A proline, its ring locked to the backbone, sits just after a histidine in a largely helical stretch of the target, a DUF1059 domain-containing protein from the Patescibacteria group. The binder is an antibody Fv. All structures and binding effects here are computed, not measured, and may be mistaken.

Target sequence: MVYTFTCSQGHDPVTFTAEAENDDEAVAKLMEEARGHLAEVHPDLASMSPDQTKQVIISNWTKSES

Starting design: VH: QVQLVETGGGLVQPGGSLRLSCEASEINFSKSVMTWVRQAPGKGLEWVSLINDKGRALLSDSLKGRFTVSRDNSKNTMNLEMNSLRAGDTAVYYCARSLWGDEPPKEVWGQGTTVTVSS VL: AIQLTQSPSSLSASVGDRVTITCQATHDVLLFANWYQQKPGKAPKLLIYDNKKLQTGVPSRFSGSGFGTTFTFTISSLQPEDIATYFCHQILIGTQIFGPGTKVEIK

Backbone model:
Amino acid sequence: MVYTFTCSQGHDPVTFTAEAENDDEAVAKLMEEARGHLAEVHPDLASMSPDQTKQVIISNWTKSES
Amino acid sequence: QVQLVETGGGLVQPGGSLRLSCEASEINFSKSVMTWVRQAPGKGLEWVSLINDKGRALLSDSLKGRFTVSRDNSKNTMNLEMNSLRAGDTAVYYCARSLWGDEPPKEVWGQGTTVTVSS
Amino acid sequence: AIQLTQSPSSLSASVGDRVTITCQATHDVLLFANWYQQKPGKAPKLLIYDNKKLQTGVPSRFSGSGFGTTFTFTISSLQPEDIATYFCHQILIGTQIFGPGTKVEIK
Repeated sequence: MVYTFTCSQGHDPVTFTAEAENDDEAVAKLMEEARGHLAEVHPDLASMSPDQTKQVIISNWTKSES
Repeated sequence: QVQLVETGGGLVQPGGSLRLSCEASEINFSKSVMTWVRQAPGKGLEWVSLINDKGRALLSDSLKGRFTVSRDNSKNTMNLEMNSLRAGDTAVYYCARSLWGDEPPKEVWGQGTTVTVSS
Repeated sequence: AIQLTQSPSSLSASVGDRVTITCQATHDVLLFANWYQQKPGKAPKLLIYDNKKLQTGVPSRFSGSGFGTTFTFTISSLQPEDIATYFCHQILIGTQIFGPGTKVEIK
């Protein structure tokens, strides 16, 4: 299953994609792929807890069959 | 032990400018997300700004265009430049450090510096 | 824009009483609230983060919960040293917001 997280807050859209078997694996992969971007471009997210950051990703992702 | 010290507060006339500084000691300043929070006399807390370890800043919408935040990692300082000051900017200004990489989070607050905007 | 309200704005209670403060968000945007204690003339101190997690060194009489846009902070048995103003706080995308605060006094 392909999980897509698109970040467009205050900039042109940037998309992160992970292929994962379940939601927990997808979160881990997407957090790793997007960590540098979120911390650098979204300084607000640098103040968030890990659990809050996870919810931001889950609330804004899309799933599609690979 | 005092790890964050705010300076630069004082009395200023409306329309004036001030520069506040937050000097850090005994913390890993260069890896810290730093914030400014203010509190008007007898009022609640109001978030002002933050600046991450890469120097990317975010300011409260109501303060954009008048306030600027910056940091100098070589001096372990964060600065708040305040322009076009008005009576509503009268407050105690706190700097704070947040590190959410640890569980539980590790927060440090300064004691605050007072800004008074008065004719 | 999202705002936080707190209820009540102030309260007076006896030592040993259970005290409950409610924080309400205007939108169901994020599910996490932090709670700060501020004593007169002092900087704020974080007590509760992520709705219900206790910060290091915070007594167990402090607790929190959250569901939907409603967040609750409780002191199970009020002590004289708990005289303070309590603020709910949220970190949002693009901003951070504090509730207006609740003053807690001893009768």

Numbering is sequential along each chain, with no antibody scheme. Binder residues are marked heavy or light, and unmarked ones, such as that proline, P43, are the target's. Each mutant is made from and compared with the incumbent, the best design so far.

Is heavy A57→T / light L30→D a gain-of-affinity pair? The starting design has no reliable pose, so the old residues, in CDR-H2 and CDR-L1, have no assignable contacts.

Result: No, predicted affinity is about unchanged, and the start remains the incumbent. Heavy T57 only grazes P43, as light D30 does Q55.

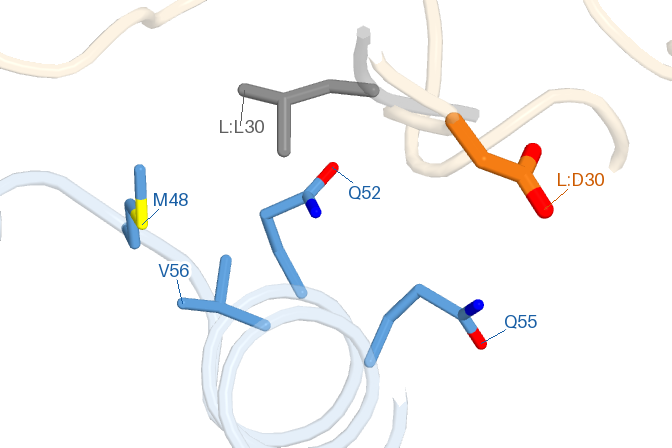
Light L30→D near M48, Q52, Q55 and V56, with the old side chain gray, the new one orange and target residues blue. In every panel, a dashed line is a polar contact in that particular model; only those that persist from model to model count as bonds in the text.

If heavy W100→H were adopted in CDR-H3, whose contacts are still unknown, would it be worth keeping?

Result: No, predicted binding declines. The mutant also fails to dock convincingly, so a need for the larger aromatic surface is only a guess.

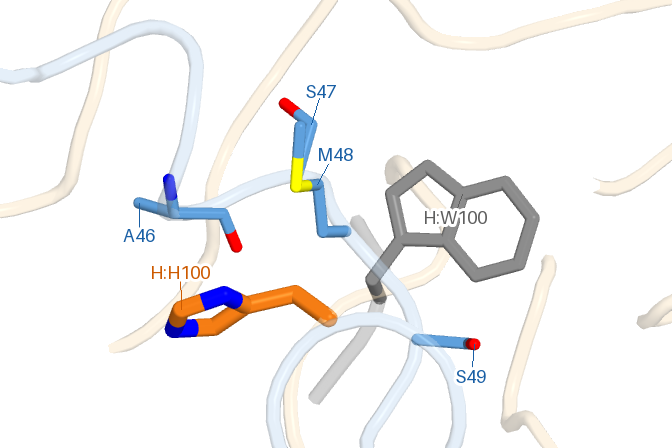
Heavy W100→H with target A46, S47, M48 and S49.

If light Q96→E put a charge at this equally unplaced CDR-L3 position, would the binder lose grip?

Result: Yes, its modelled grip would loosen. No dependable pose emerges to explain why.

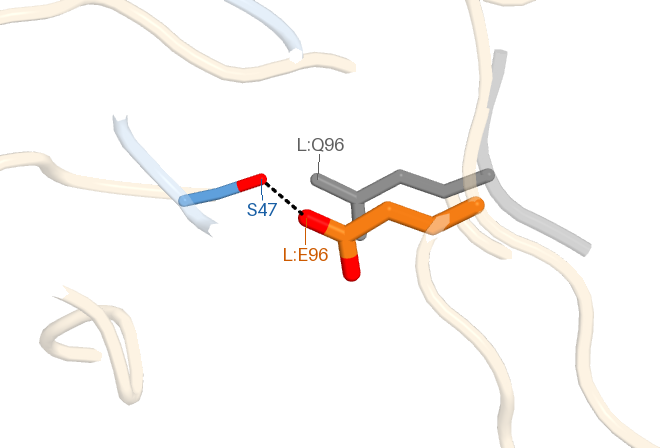
Light Q96→E with target S47.

Does heavy V33→P / heavy L58→Y / light K53→L gain affinity? These residues lie in CDR-H1, CDR-H2 and CDR-L2, with no partners established.

Result: No, it reduces predicted affinity. The docking stays uncertain, and no one mutation can be blamed.

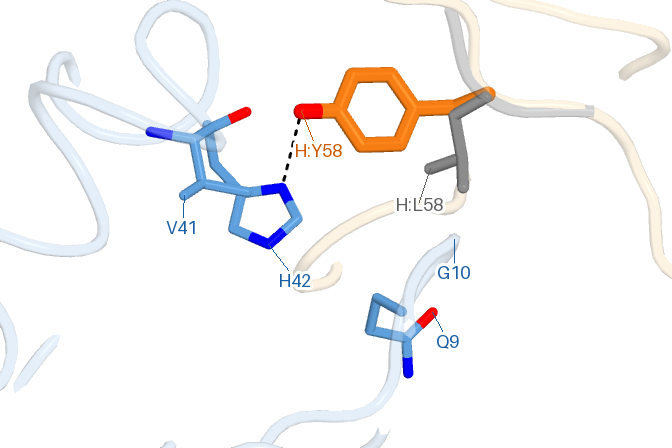
Heavy L58→Y with target Q9, G10, V41 and H42, the old binder overlaid on the new pose.

Would light V29→T be worth keeping? It swaps a methyl for a hydroxyl at a CDR-L1 position with no known contacts.

Result: Yes, predicted binding improves, and this mutant becomes the incumbent. The complex now has a credible pose, yet light T29 makes no lasting contact with the target. The benefit may be indirect, perhaps through the shape of the loop.

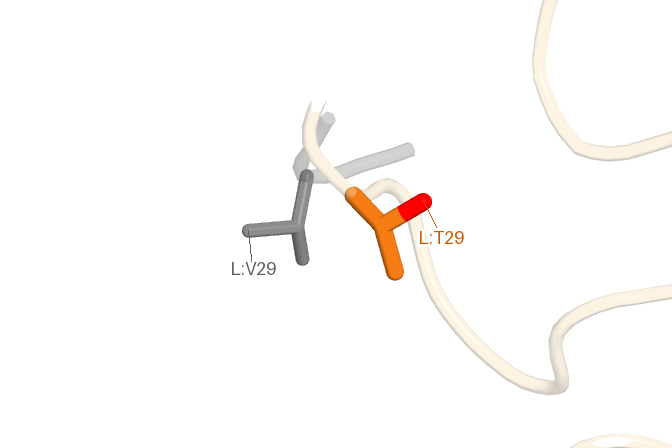
Light V29→T, the old binder overlaid on the new pose, with no target residue close enough to draw.

If the heavy L99→D mutant were made, would it lose grip? This CDR-H3 leucine has no regular partner on the target.

Result: Yes, its predicted grip would loosen. The pose becomes uncertain. No direct contact explains this, but a charge replacing a hydrophobic side chain may disturb the loop.

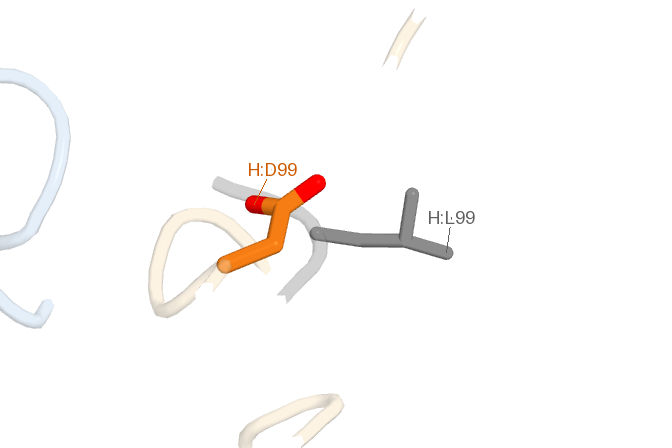
Heavy L99→D overlaid on the earlier pose, with no target residue in range.

Is heavy N52→D / heavy E103→M / light G94→A a gain-of-affinity combination? Heavy N52 in CDR-H2 hydrogen-bonds to the backbone of A39 and E40 and rests on P43. Heavy E103 in CDR-H3 lies near the like-charged D51, and light G94 in CDR-L3 makes a backbone hydrogen bond to D44.

Result: No, it sharply reduces predicted affinity. The defined pose is lost. Aspartate lacks asparagine's hydrogen-bond donor and might be repelled by E40, though either other mutation could be responsible.

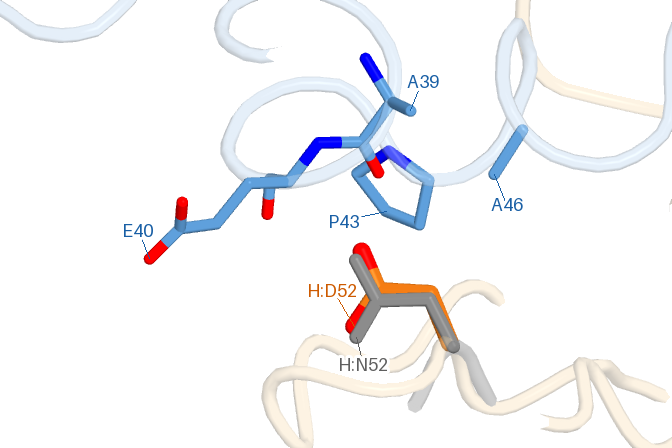
Heavy N52→D overlaid on the earlier pose, with target A39, E40, P43 and A46.

If light G94→N alone were adopted, replacing the glycine bonded to D44, would it be worth keeping?

Result: No, predicted binding declines steeply. The mutant has no trustworthy pose. The position may lack room for a side chain in this design.

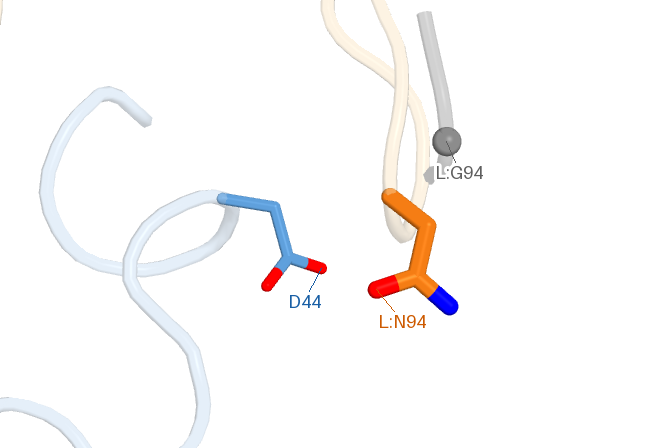
Light G94→N with target D44.

Would the heavy V33→I / heavy K54→S / heavy G101→F mutant lose grip? Heavy V33 sits against A46, heavy K54 in CDR-H2 lies along E40, and heavy G101 in CDR-H3 brushes R35 and P50.

Result: Yes, its modelled grip would loosen greatly, and no clear pose remains. Two mutations add bulk where space may be tight, while the third removes a positive charge beside E40. Their effects cannot be separated.

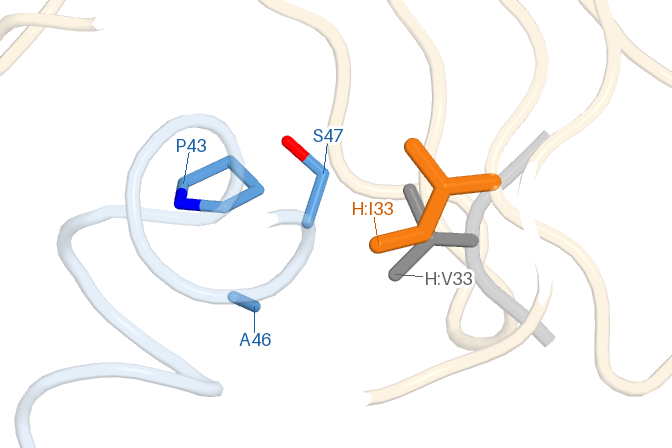
Heavy V33→I with target P43, A46 and S47.

Is heavy L50→V / light G94→N a gain-of-affinity pair? Heavy L50 in CDR-H2 lies against P43, next to the D44 held by light G94.

Result: Yes, predicted affinity improves, and both mutations enter the incumbent. Heavy V50 still meets P43, and light N94 keeps the backbone bond to D44. Since light G94→N alone fares so badly, the valine makes the difference in this setting, possibly by freeing space for the asparagine. Its effect without the asparagine is untested.

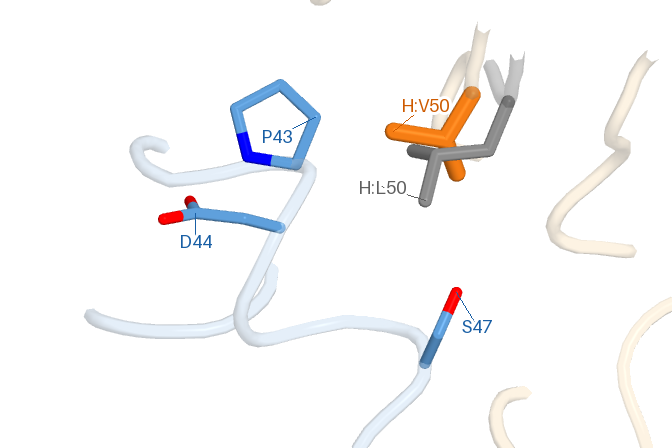
Heavy L50→V with target P43, D44 and S47.

If heavy W100→E / light I93→K were adopted, would it be worth keeping? Heavy W100 covers M48, S49 and P50, while light I93 in CDR-L3 skims Q9, D44, L45, M48 and V56.

Result: No, predicted binding falls sharply, and the docking becomes unreliable. Both mutations put a charge in place of a hydrophobic side chain beside a partly nonpolar surface, and either could account for the loss.

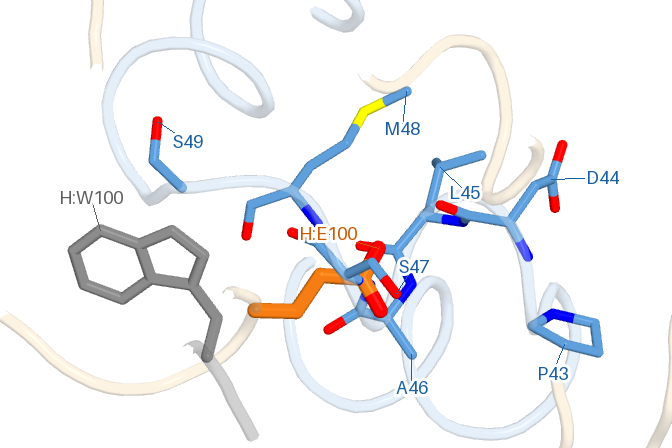
Heavy W100→E overlaid on the earlier pose, with target residues P43 through S49.

If heavy L99→D were made in the present incumbent, would it lose grip? The leucine still has no consistent contact with the target.

Result: Yes, its computed grip would loosen, although a pose survives this time. Heavy D99 finds no steady partner either. Elsewhere, light D50 gains a hydrogen bond to Q52 and light I91 loses its backbone bond to that residue. A loss in two backgrounds suggests that the leucine supports the interface indirectly.

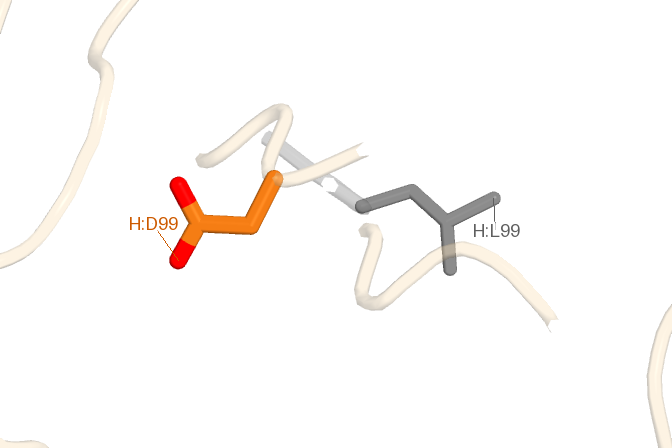
Heavy L99→D, with no target residue near enough to show.

Is light L30→D on its own a gain-of-affinity mutation? The leucine rests against Q52 and V56.

Result: No, it reduces predicted affinity. Light D30 meets Q55 and S59 instead, hydrogen-bonding to S59. Light L31 now leans on Q52, light F32 makes a backbone bond to it and light I93 settles on Q9, but light I91 loses its backbone bond to Q52. The added contacts apparently do not repay that bond and the leucine's packing. The earlier neutral outcome, alongside heavy A57→T, is relative to a start with no settled interface to lose.

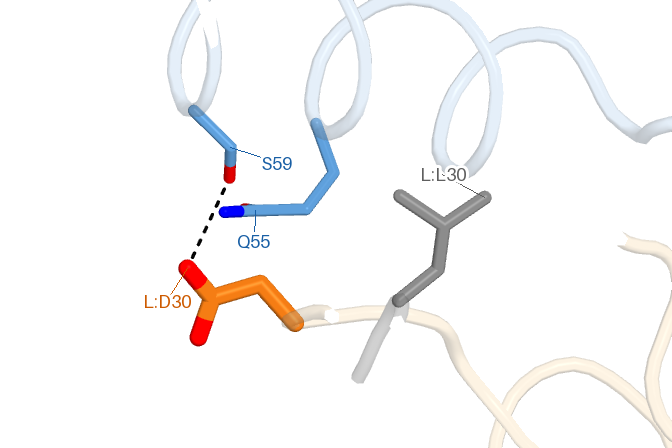
Light L30→D with target Q55 and S59, the old binder overlaid on the new pose.

Would heavy D53→S / heavy A57→T / light L31→G be worth keeping? Heavy A57 just reaches P43, while heavy D53 in CDR-H2 and light L31 in CDR-L1 have no regular target partners.

Result: Yes, predicted binding improves, and all three join the incumbent. Heavy T57 still only grazes P43, and the other two make no lasting contact, so the contacts do not explain the gain. Shedding a negative charge near an acidic site might help, as might a more flexible CDR-L1, but no single mutation can take the credit.

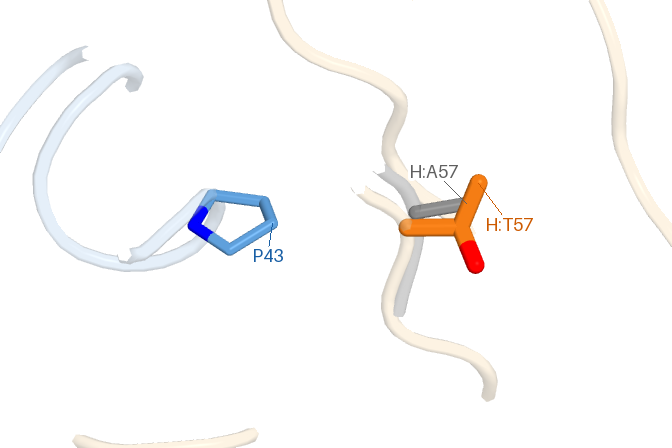
Heavy A57→T with target P43.

If the heavy N52→Y / heavy L58→F mutant were made, would it lose grip? Heavy N52 bonds to the backbone of A39 and E40 and touches P43, and heavy L58 lies across P43 and D44.

Result: Yes, its predicted grip would be far looser. The binder no longer docks convincingly. Two aromatic rings may crowd P43, and tyrosine is unlikely to reproduce the short amide's hydrogen bonds.

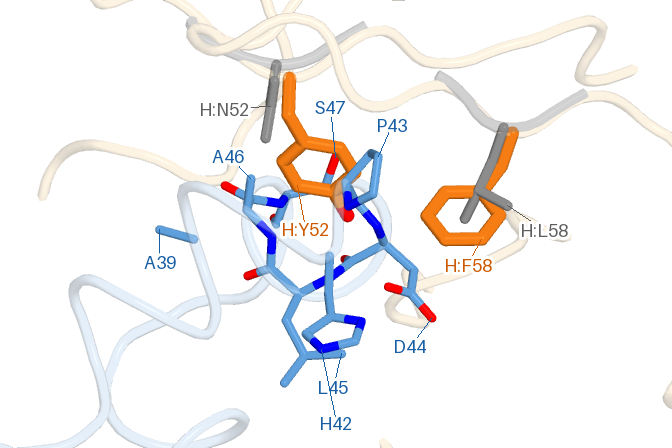
Heavy N52→Y / heavy L58→F overlaid on the earlier pose, with target A39 and H42 through S47.

Does heavy V50→D / heavy D102→E gain affinity? Heavy V50 presses on P43, while heavy D102 in CDR-H3 has no stable target contact.

Result: No, it greatly reduces predicted affinity. Heavy D50 trades the contact with P43 for a hydrogen bond to S47, heavy E102 remains unengaged, and light L30 comes away from Q52. The likelier culprit is heavy D50, since one hydrogen bond seldom pays for burying a charge, but it is not tested alone.

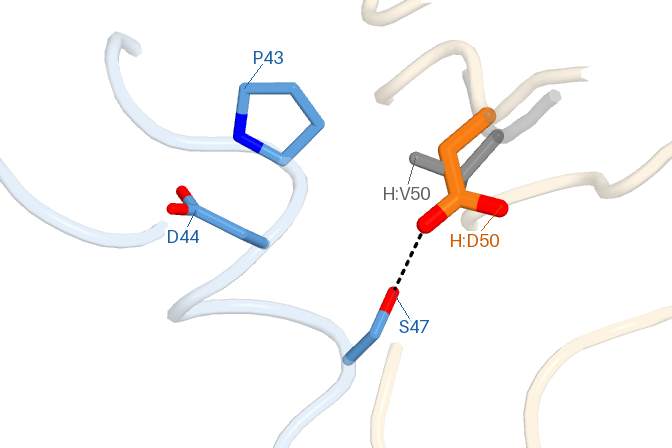
Heavy V50→D with target P43, D44 and S47.

If heavy N52→E / heavy L58→W were adopted, would it be worth keeping? Both old residues touch P43, with the asparagine also holding the backbone of A39 and E40 and the leucine reaching D44.

Result: No, predicted binding declines steeply, leaving no dependable pose. A charged glutamate cannot donate hydrogen bonds and may be repelled by E40, while tryptophan may be too large for the leucine's place.

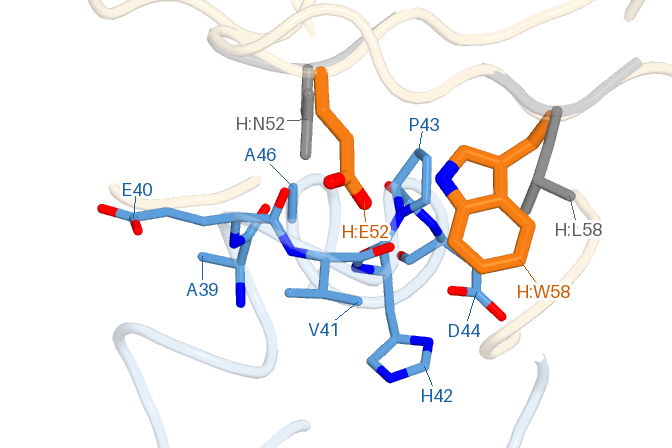
Heavy N52→E / heavy L58→W overlaid on the earlier pose, with target A39 through D44 and A46.

The best design overall carries heavy L50→V / heavy D53→S / heavy A57→T / light V29→T / light L31→G / light G94→N. It is predicted to bind far better than the start, with moderate confidence in its modelled interface.

Final design: VH: QVQLVETGGGLVQPGGSLRLSCEASEINFSKSVMTWVRQAPGKGLEWVSVINSKGRTLLSDSLKGRFTVSRDNSKNTMNLEMNSLRAGDTAVYYCARSLWGDEPPKEVWGQGTTVTVSS VL: AIQLTQSPSSLSASVGDRVTITCQATHDTLGFANWYQQKPGKAPKLLIYDNKKLQTGVPSRFSGSGFGTTFTFTISSLQPEDIATYFCHQILINTQIFGPGTKVEIK

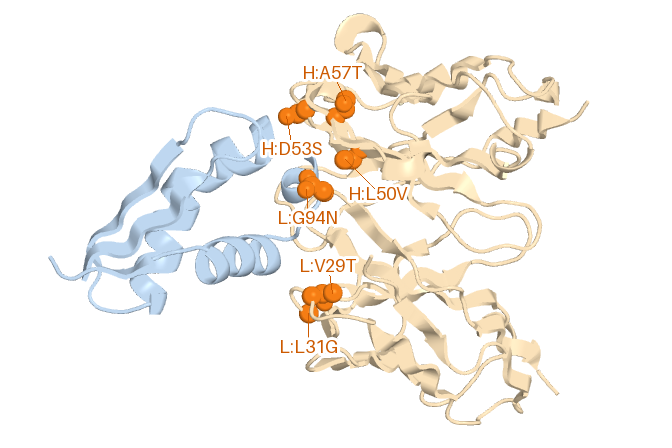
The final complex, with the target pale blue, the binder pale orange and the side chains that differ from the start as orange spheres.

What, then, does this target want from a binder? The predictions favor a close fit around P43, built from CDR-H2: a compact hydrophobic side chain at heavy 50, leucine at heavy 58, and a short neutral amide at heavy 52 to bond with the backbone of A39 and E40. Heavy K54 lies on E40, heavy R56 on V41 and P43, and heavy V33 on A46. A large aromatic appears to suit heavy 100, whose tryptophan covers R35, A39 and A46 in the final model.

The light chain holds D44 through a backbone bond from light 94, where asparagine is favored with heavy V50 but not with heavy L50. Hydrophobic light L30, F32 and I91 meet the stretch from S47 to V56, with light I91 also making a backbone bond to Q52. Light K53 forms a salt bridge with D51, and light D50 hydrogen-bonds to S49, although both light D50 and heavy E103 remain close to the like charge of D51.

The predictions mostly disfavor new negative charges against this acidic site, whether alone at heavy 99, light 30 and light 96 or in combinations involving heavy 50, 52 and 100. They also disfavor the combinations that bring bulky rings to heavy 52, 58 and 101. What they favor is keeping the main contacts and making modest changes around them, including at loop positions that do not touch the target.